# Substitutions in a minibinder against archaeal HypA

The target was the archaeal hydrogenase maturation factor HypA.

Target sequence: MHEWALAEAVIRAVQEKTEKDVWRRVKSIYVEVGELQQIDLDTFTDALNTIGNSIGDIKFVVRVKRAKFKCRRCGYSWSMKEVDLDEEIQEIVHFVPEALYSFFKCPECGSRDYNLMEGRGVWVKKIVLKK

Starting binder: QREFLRRELKRLLIELGDHSEESKREFLREFKIIRERFKGELKITVTTPNGDSPYSFLIEFEYGESFLQALIELLRRIMEADRERRRQ

The two are predicted to dock like this:
């Protein structure tokens, strides 16, 4: 299951990025899931809590980060609210965000040459330690 | 290497947008086959972005170079076939 493997990866990444003394003091971990990630948020959160409880009563705070795009031609910025895609195309974009360039143009100038600024990936944003 | 493949993929997907609706439908169909073929090659990567919090890092599933190359080859074939149809 992708969600469970990803949750293990989050916890392992925190362990590897922190010293052992710091890791023992971790109280909570703030995780941000990009809107474009193809995961079941409830399943992912449950996996995090299950693994976290088995290793030390770690609390996870999980939030969704909305996608943000910016046109390279005209500078206009937009969110997924302005993106109207068929369900099949939405599915593909979650695996390969670059596919969006084939099916959606900047709402302001019609350019396909824009960037995904936010909304991809799973991010560990903050780690809160015990005293 | 991998950065080159990602840039090439973006370029080709932008170009596909100006091709026929038949070409775009073919890409959607074939993408599903390629995804299934490479689903066992998913890797989890950890990236630390520049200039942010010391505990801010990205974790994502990432397809390898073989997946990216397969998509690039698919896109080239689809668009060449579309260009050939337009000549006739």
């Amino acid at each position: 299951m992708h969600e469970w493997a990803l949750a293990e990866a989050v916890i392992r990444a925190v362990q590897e990025k922190t010293e052992k003394d710091v890791w023992r003091r971790v109280k909570s971990i703030y995780v941000e899931v990009g809107e474009l990630q193809q995961i079941d948020l409830d399943t992912f959160t449950d996996a995090l809590n299950t693994i976290g409880n088995s290793i030390g009563d770690i609390k996870f705070v999980v939030r969704v980060k909305r996608a943000k795009f910016k046109c390279r031609r005209c500078g206009y910025s937009w969110s997924m609210k302005e993106v109207d895609l068929d369900e099949e195309i939405q599915e593909i974009v979650h695996f390969v965000p670059e596919a969006l360039y084939s099916f959606f143009k900047c709402p302001e100038c019609g350019s396909r040459d824009y960037n995904l600024m936010e909304g991809r990936g799973v991010w560990v944003k903050k780690i809160v330690l015990k005293k | 290497q991998r950065e080159f493949l990602r840039r090439e993929l973006k370029r080709l997907l932008i170009e596909l947008g100006d091709h026929s609706e038949e070409s775009k439908r073919e890409f959607l169909r074939e993408f599903k086959i390629i995804r299934e073929r490479f689903k066992g090659e998913l890797k989890i990567t950890v990236t630390t972005p520049n200039g942010d919090s010391p505990y801010s890092f990205l974790i994502e599933f990432e397809y390898g170079e073989s997946f990216l190359q397969a998509l690039i080859e698919l896109l080239r074939r689809i668009m060449e076939a579309d260009r050939e149809r337009r000549r006739q």

All structures and binding outcomes here were computed rather than measured.

## The second strand and the helical face

Predicted affinity following Y55→E/L58→Y/F61→S turned out about unchanged, so the starting binder remained the parent sequence. The binder's Y55 had lain against target T18 and I127, contacts that glutamate gave up. Binder Y58 added packing on target R120, while S61 kept target L6 and hydrogen-bonded to H2. Gains and losses may have cancelled.

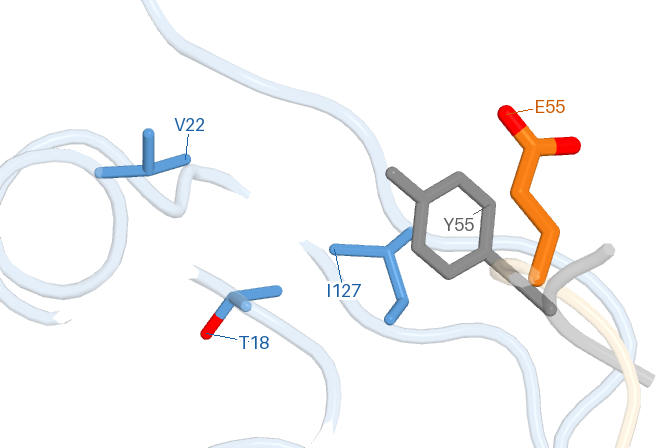
Binder Y55→E near target T18, V22 and I127, with the old side chain gray, the new one orange and target residues blue. These views use one predicted model apiece and draw its polar contacts as dashes; some don't hold up in repeat predictions, and the text doesn't count them.

From what the model said, L13→F/F31→Y/S56→E likely enhanced binding, and this variant became the parent sequence. In the binder's first helix, F13 kept leucine's contacts with target E98, A99 and S102 and also reached V96, which binder position 31 no longer touched. In a binder loop, E56 packed on target W123 and formed a salt bridge with K125, where serine had only grazed the surface. Either the larger hydrophobe or the charge pair could have helped.

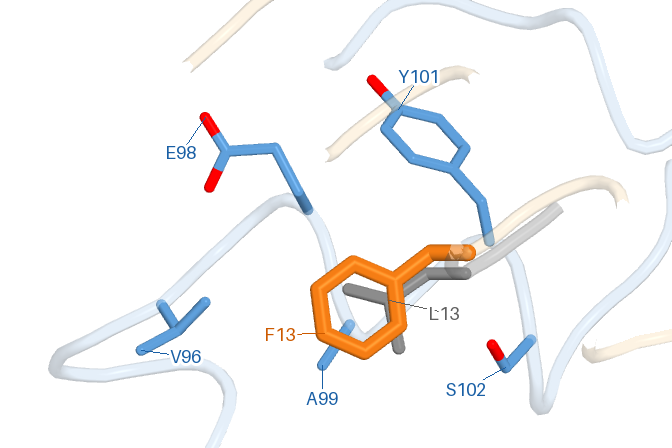
Binder L13→F beside target V96, E98, A99 and S102.

F13→Y/F27→L/P49→G appeared to compromise predicted binding. Binder Y13 made the same contacts as phenylalanine, and L27 picked up target F103, but G49 largely lost proline's packing on target W123. A more flexible loop or a poorly accommodated hydroxyl might have been responsible.

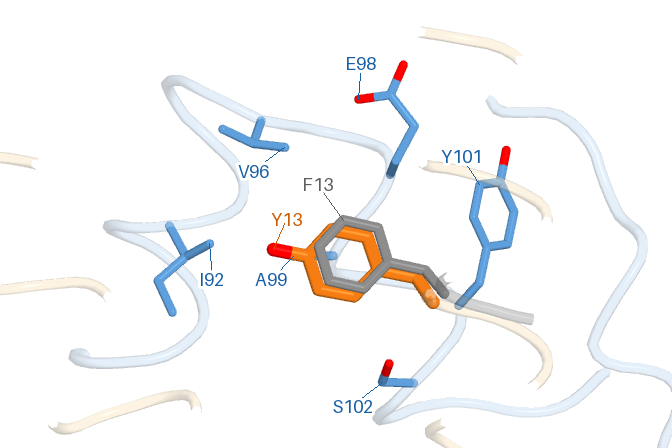
Binder F13→Y among target I92, V96, E98 and A99.

Carrying R6→Y/L9→H/I14→Y, the binder was predicted to bind less well than the parent sequence. All three positions lay in its first helix. Y6 and H9 both hydrogen-bonded to target E98, but arginine's salt bridge to that residue was gone. Binder Y14 kept target Y101 and R112 while losing D113. Neutral hydrogen bonds may have been a poor trade for the charge pair.

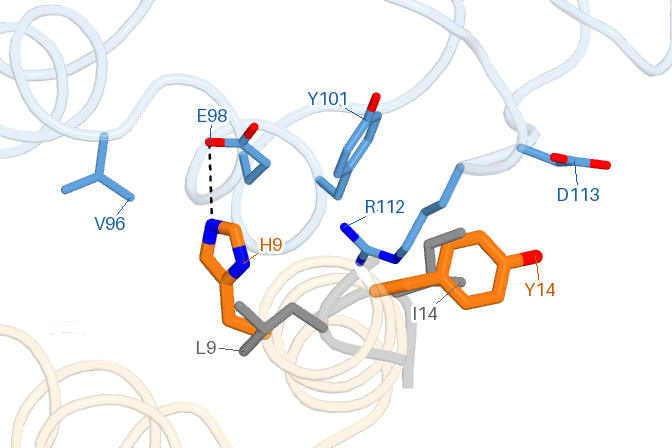
Binder I14→Y and L9→H with target E98, Y101, R112 and D113.

Judged against the parent sequence, the L16→R/Y55→R/F67→L variant's modelled hold on the target was far looser. No reliable pose emerged, so only the old contacts offered clues. Binder L16 had hardly met the target, whereas Y55 had packed on target T18 and I127, and F67, in the third helix, on V96. Removing both aromatic rings may have stripped support from separate parts of the interface.

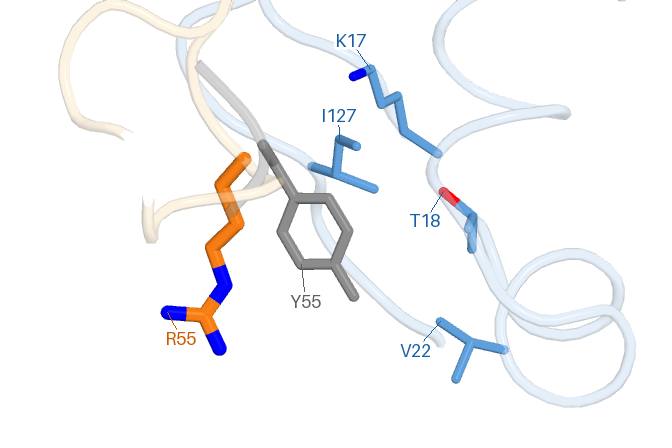
Binder Y55→R near target K17, T18 and I127.

## The first helix and its neighbors

By the model's reckoning, the L9→I/F13→K/L28→V variant was a much weaker binder than the parent sequence. Binder I9 lost steady contact with target E98. K13 hydrogen-bonded to that residue's backbone but left V96 and A99, nonpolar neighbors ill suited to a charge. Binder V28 shifted from target E88 toward I92 and V96, and the salt bridge from binder R6 disappeared, suggesting that the helices had resettled.

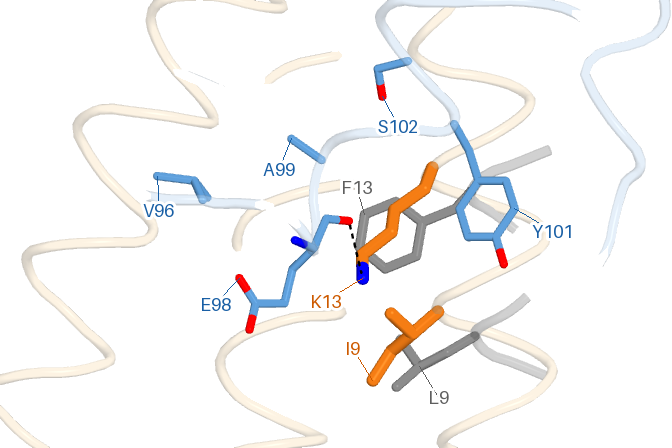
Binder F13→K and L9→I around target V96, E98 and A99.

Computed affinity following L9→K/K10→Y/E60→D turned out far lower, and the complex could not be placed with confidence. Binder K10 had formed a salt bridge with target D113 and hydrogen bonds to N115 and the Y114 backbone, a network tyrosine could hardly reproduce. Binder L9 had packed on target E98, and E60 had paired with R120, which a shorter aspartate might struggle to reach.

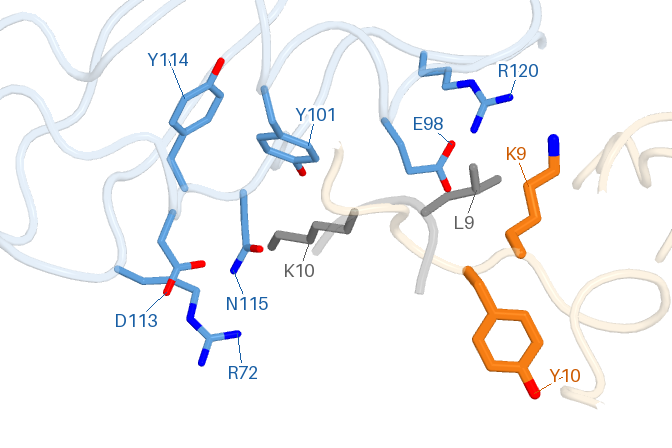
Binder K10→Y and L9→K, laid onto the parent sequence's pose, near target E98, D113, Y114 and N115.

The model suggested that R6→L/L16→K/L58→W likely diminished binding greatly. Binder L6 made no lasting contact, forfeiting the salt bridge to target E98, while position 16 stayed peripheral. On the binder's second strand, W58 added target R120 to its contacts with G121 and W123. Both variants lacking binder R6 had now fared worse, hinting that its charge mattered, although neither changed it alone.

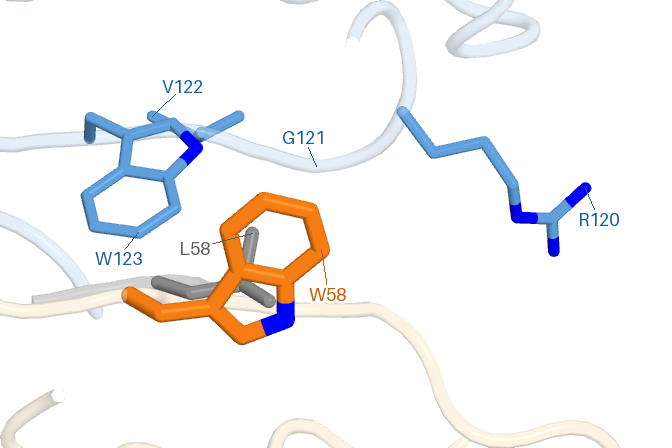
Binder L58→W beside target R120, G121 and W123.

In the prediction, F13→S/Y55→L/E56→W appeared to weaken binding. Binder S13 hydrogen-bonded to the backbone of target E98 but lost the ring's packing. L55 let go of target T18 and I127, and W56 lay against K125 without being able to form a salt bridge. Each substitution removed a plausible source of affinity.

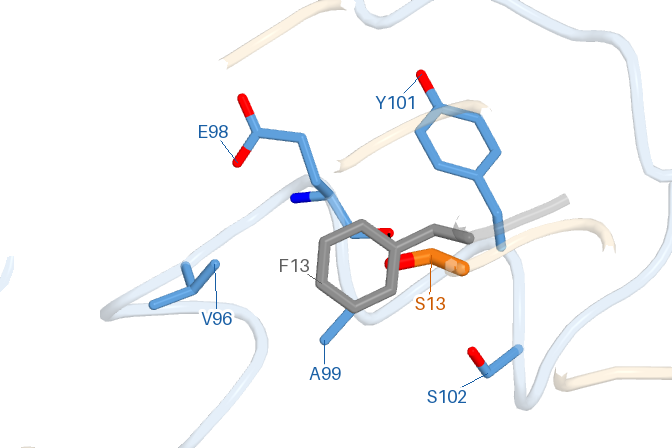
Binder F13→S with target V96, E98, A99 and S102.

## The strand pairing and the polar contacts

Carrying R35→K/F57→E/Y63→F, the binder was essentially unchanged in predicted binding, and the parent sequence was kept. Binder K35 preserved the salt bridge to target E91, and F63 packed on F95 as tyrosine had. Binder E57 gave up side-chain packing on target V14 and V124 but paired with K17. Its backbone hydrogen bond to target V124 survived, suggesting that the strand pairing did not need a ring here.

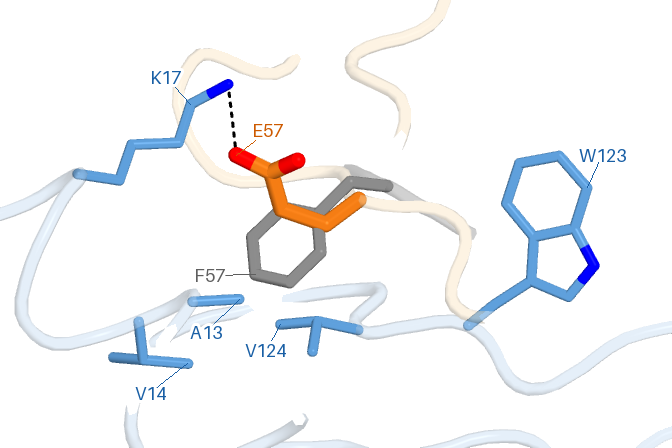
Binder F57→E near target A13, V14, K17 and V124.

Judged against the parent sequence, the K10→R/F57→V/F61→E variant's computed hold was firmer, and all three substitutions were carried forward. Binder R10 retained the links to target D113 and Y114 while trading a hydrogen bond to N115 for one to Y101. V57, a residue well suited to strands, packed less widely but kept the backbone pairing with target V124. Binder E61 still lay against target H2 and L6 and now hydrogen-bonded to H2 and H94, so this histidine-lined site seemed to welcome a carboxylate.

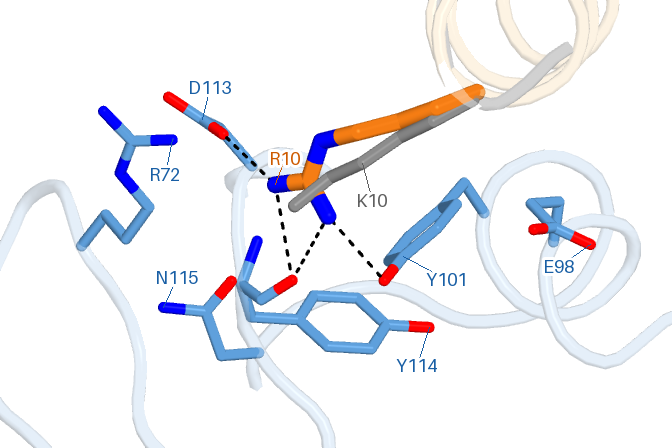
Binder K10→R among target R72, Y101, D113, Y114 and N115.

By the model's reckoning, the F13→L/E56→S/E61→F variant bound far more weakly than the parent sequence. These substitutions restored three starting residues. Binder L13 no longer reached target V96, S56 lost the K125 salt bridge, and F61 touched I39 but could not replace the hydrogen bonds to H2 and H94. The drop supported the three replaced residues as a group, without ranking them.

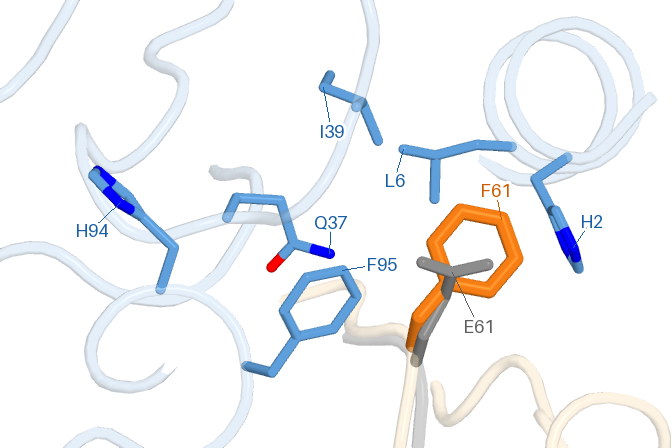
Binder E61→F near target H2, L6, I39 and H94.

Predicted affinity following R10→K/E61→F/S66→D turned out lower. Binder position 66 had no stable target contact with either side chain. K10 kept the salt bridge to target D113 and switched its hydrogen bond from Y101 back to N115, while F61 again lacked the bonds to the target histidines. That loss looked like the clearest cost, though lysine could have contributed.

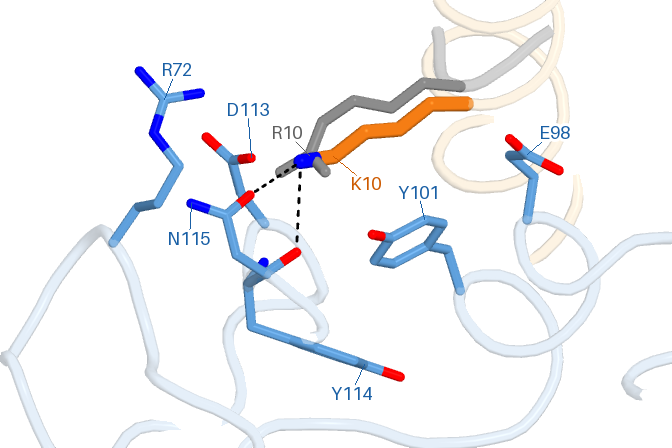
Binder R10→K with target Y101, D113, Y114 and N115.

## The loops and the second helix

From what the model said, Q1→N/R35→K/L58→V likely had little effect on binding, so the parent sequence stood. The binder's first residue stayed clear of the target. K35, in the second helix, this time lost the salt bridge to target E91, and V58 kept W123 but not G121. Neither lost contact seemed essential, although new packing of binder V57 on target V124 may have compensated.

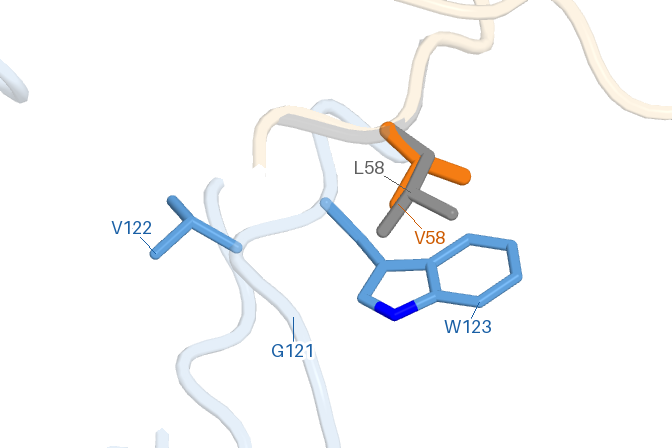
Binder L58→V beside target G121, V122 and W123.

R35→K/L42→Y/E56→D appeared to impair modelled binding. Binder K35 and Y42 both lost the packing their predecessors had made on target F95, and the E91 salt bridge went too. Binder D56 still paired with target K125 and gained a backbone hydrogen bond to V124, but lost glutamate's packing on W123 and K125. Since R35→K had been tolerated twice, the other substitutions were the likelier causes.

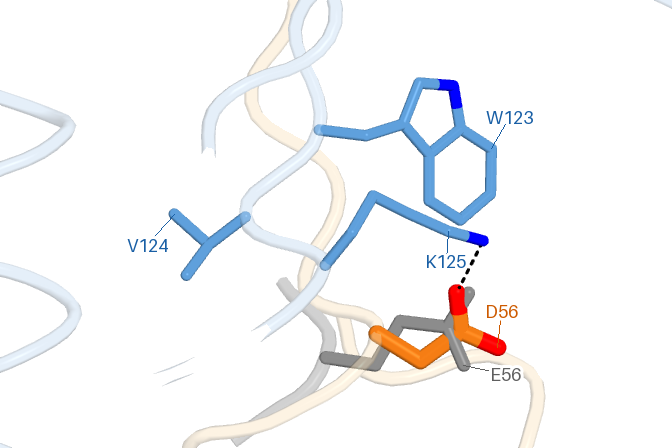
Binder E56→D next to target W123, V124 and K125.

Carrying F13→A/E61→K/Y63→H, the binder was predicted to be weaker than the parent sequence. Binder A13 retained only the backbone hydrogen bond to target S102. K61 found a backbone bond to target Q37 but lost the hydrogen bonds to H2 and H94. Binder H63 kept its packing on target F95 and added a bond to its backbone, apparently too little to offset the losses.

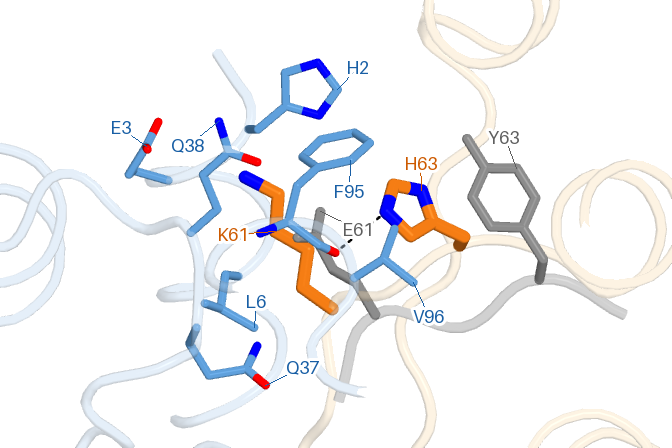
Binder E61→K and Y63→H near target H2, Q37 and F95.

Judged against the parent sequence, the F27→L/L42→Q/Y63→F variant's predicted hold was firmer, and it was retained. Binder L27 packed on target I92 as well as F103, perhaps because leucine fitted more easily between them. Binder Q42 and F63 kept the existing contacts with target F95, so the contacts explained little there. F27→L had also appeared in a weaker variant and Y63→F in a neutral one, so no single substitution could take the credit.

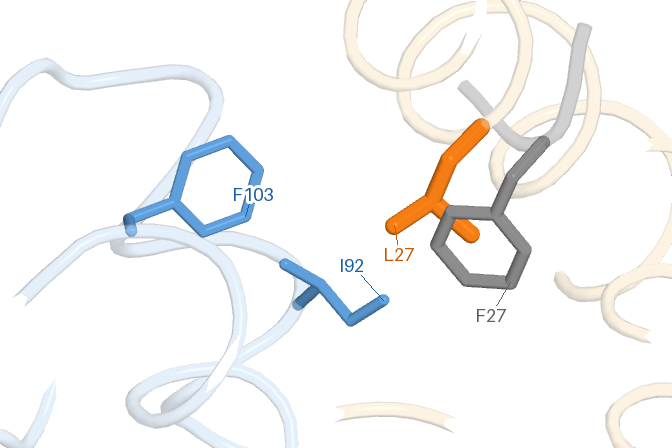
Binder F27→L beside target I92 and F103.

## The whole interface

That last variant was the best overall and was predicted to bind far better than the starting binder, with a confidently modelled interface. It carried K10→R/L13→F/F27→L/F31→Y/L42→Q/S56→E/F57→V/F61→E/Y63→F.

Final binder: QREFLRRELRRLFIELGDHSEESKRELLREYKIIRERFKGEQKITVTTPNGDSPYEVLIEEEFGESFLQALIELLRRIMEADRERRRQ

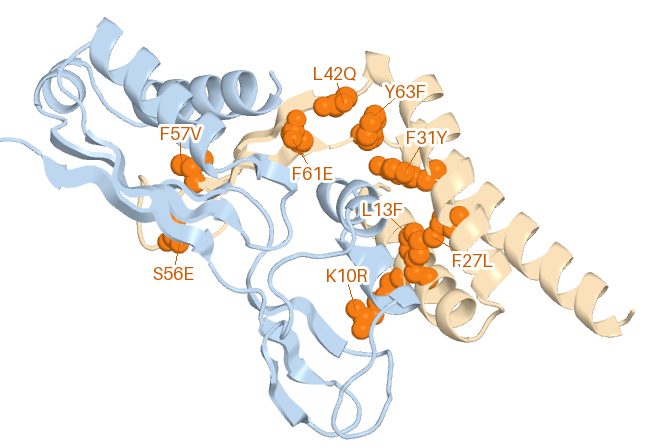
The final complex, with the target pale blue, the binder pale orange and side chains that differ from the start shown as orange spheres.

Because substitutions always came in groups, these lessons were inferences. The predictions favored a hydrophobic helical face, with binder F13 on target V96 and A99, L27 and L28 on I92 and F103, and F67 and L71 on V96. They also favored binder positions 57 and 59 pairing through the backbone with target V124 and V122, flanked by binder P49 on target W123 and Y55 on T18 and I127.

Around this core, the model preferred long, complementary charged side chains: binder R6 for target E98, R10 for D113, E56 for K125, and E61 for H2 and H94. Binder positions 35, 57 and 58 seemed more forgiving.

The predictions argued against small, polar or charged residues at binder position 13, removing the positive charge at 6 or 10, replacing glutamate at 56, and exchanging E61 for phenylalanine or lysine.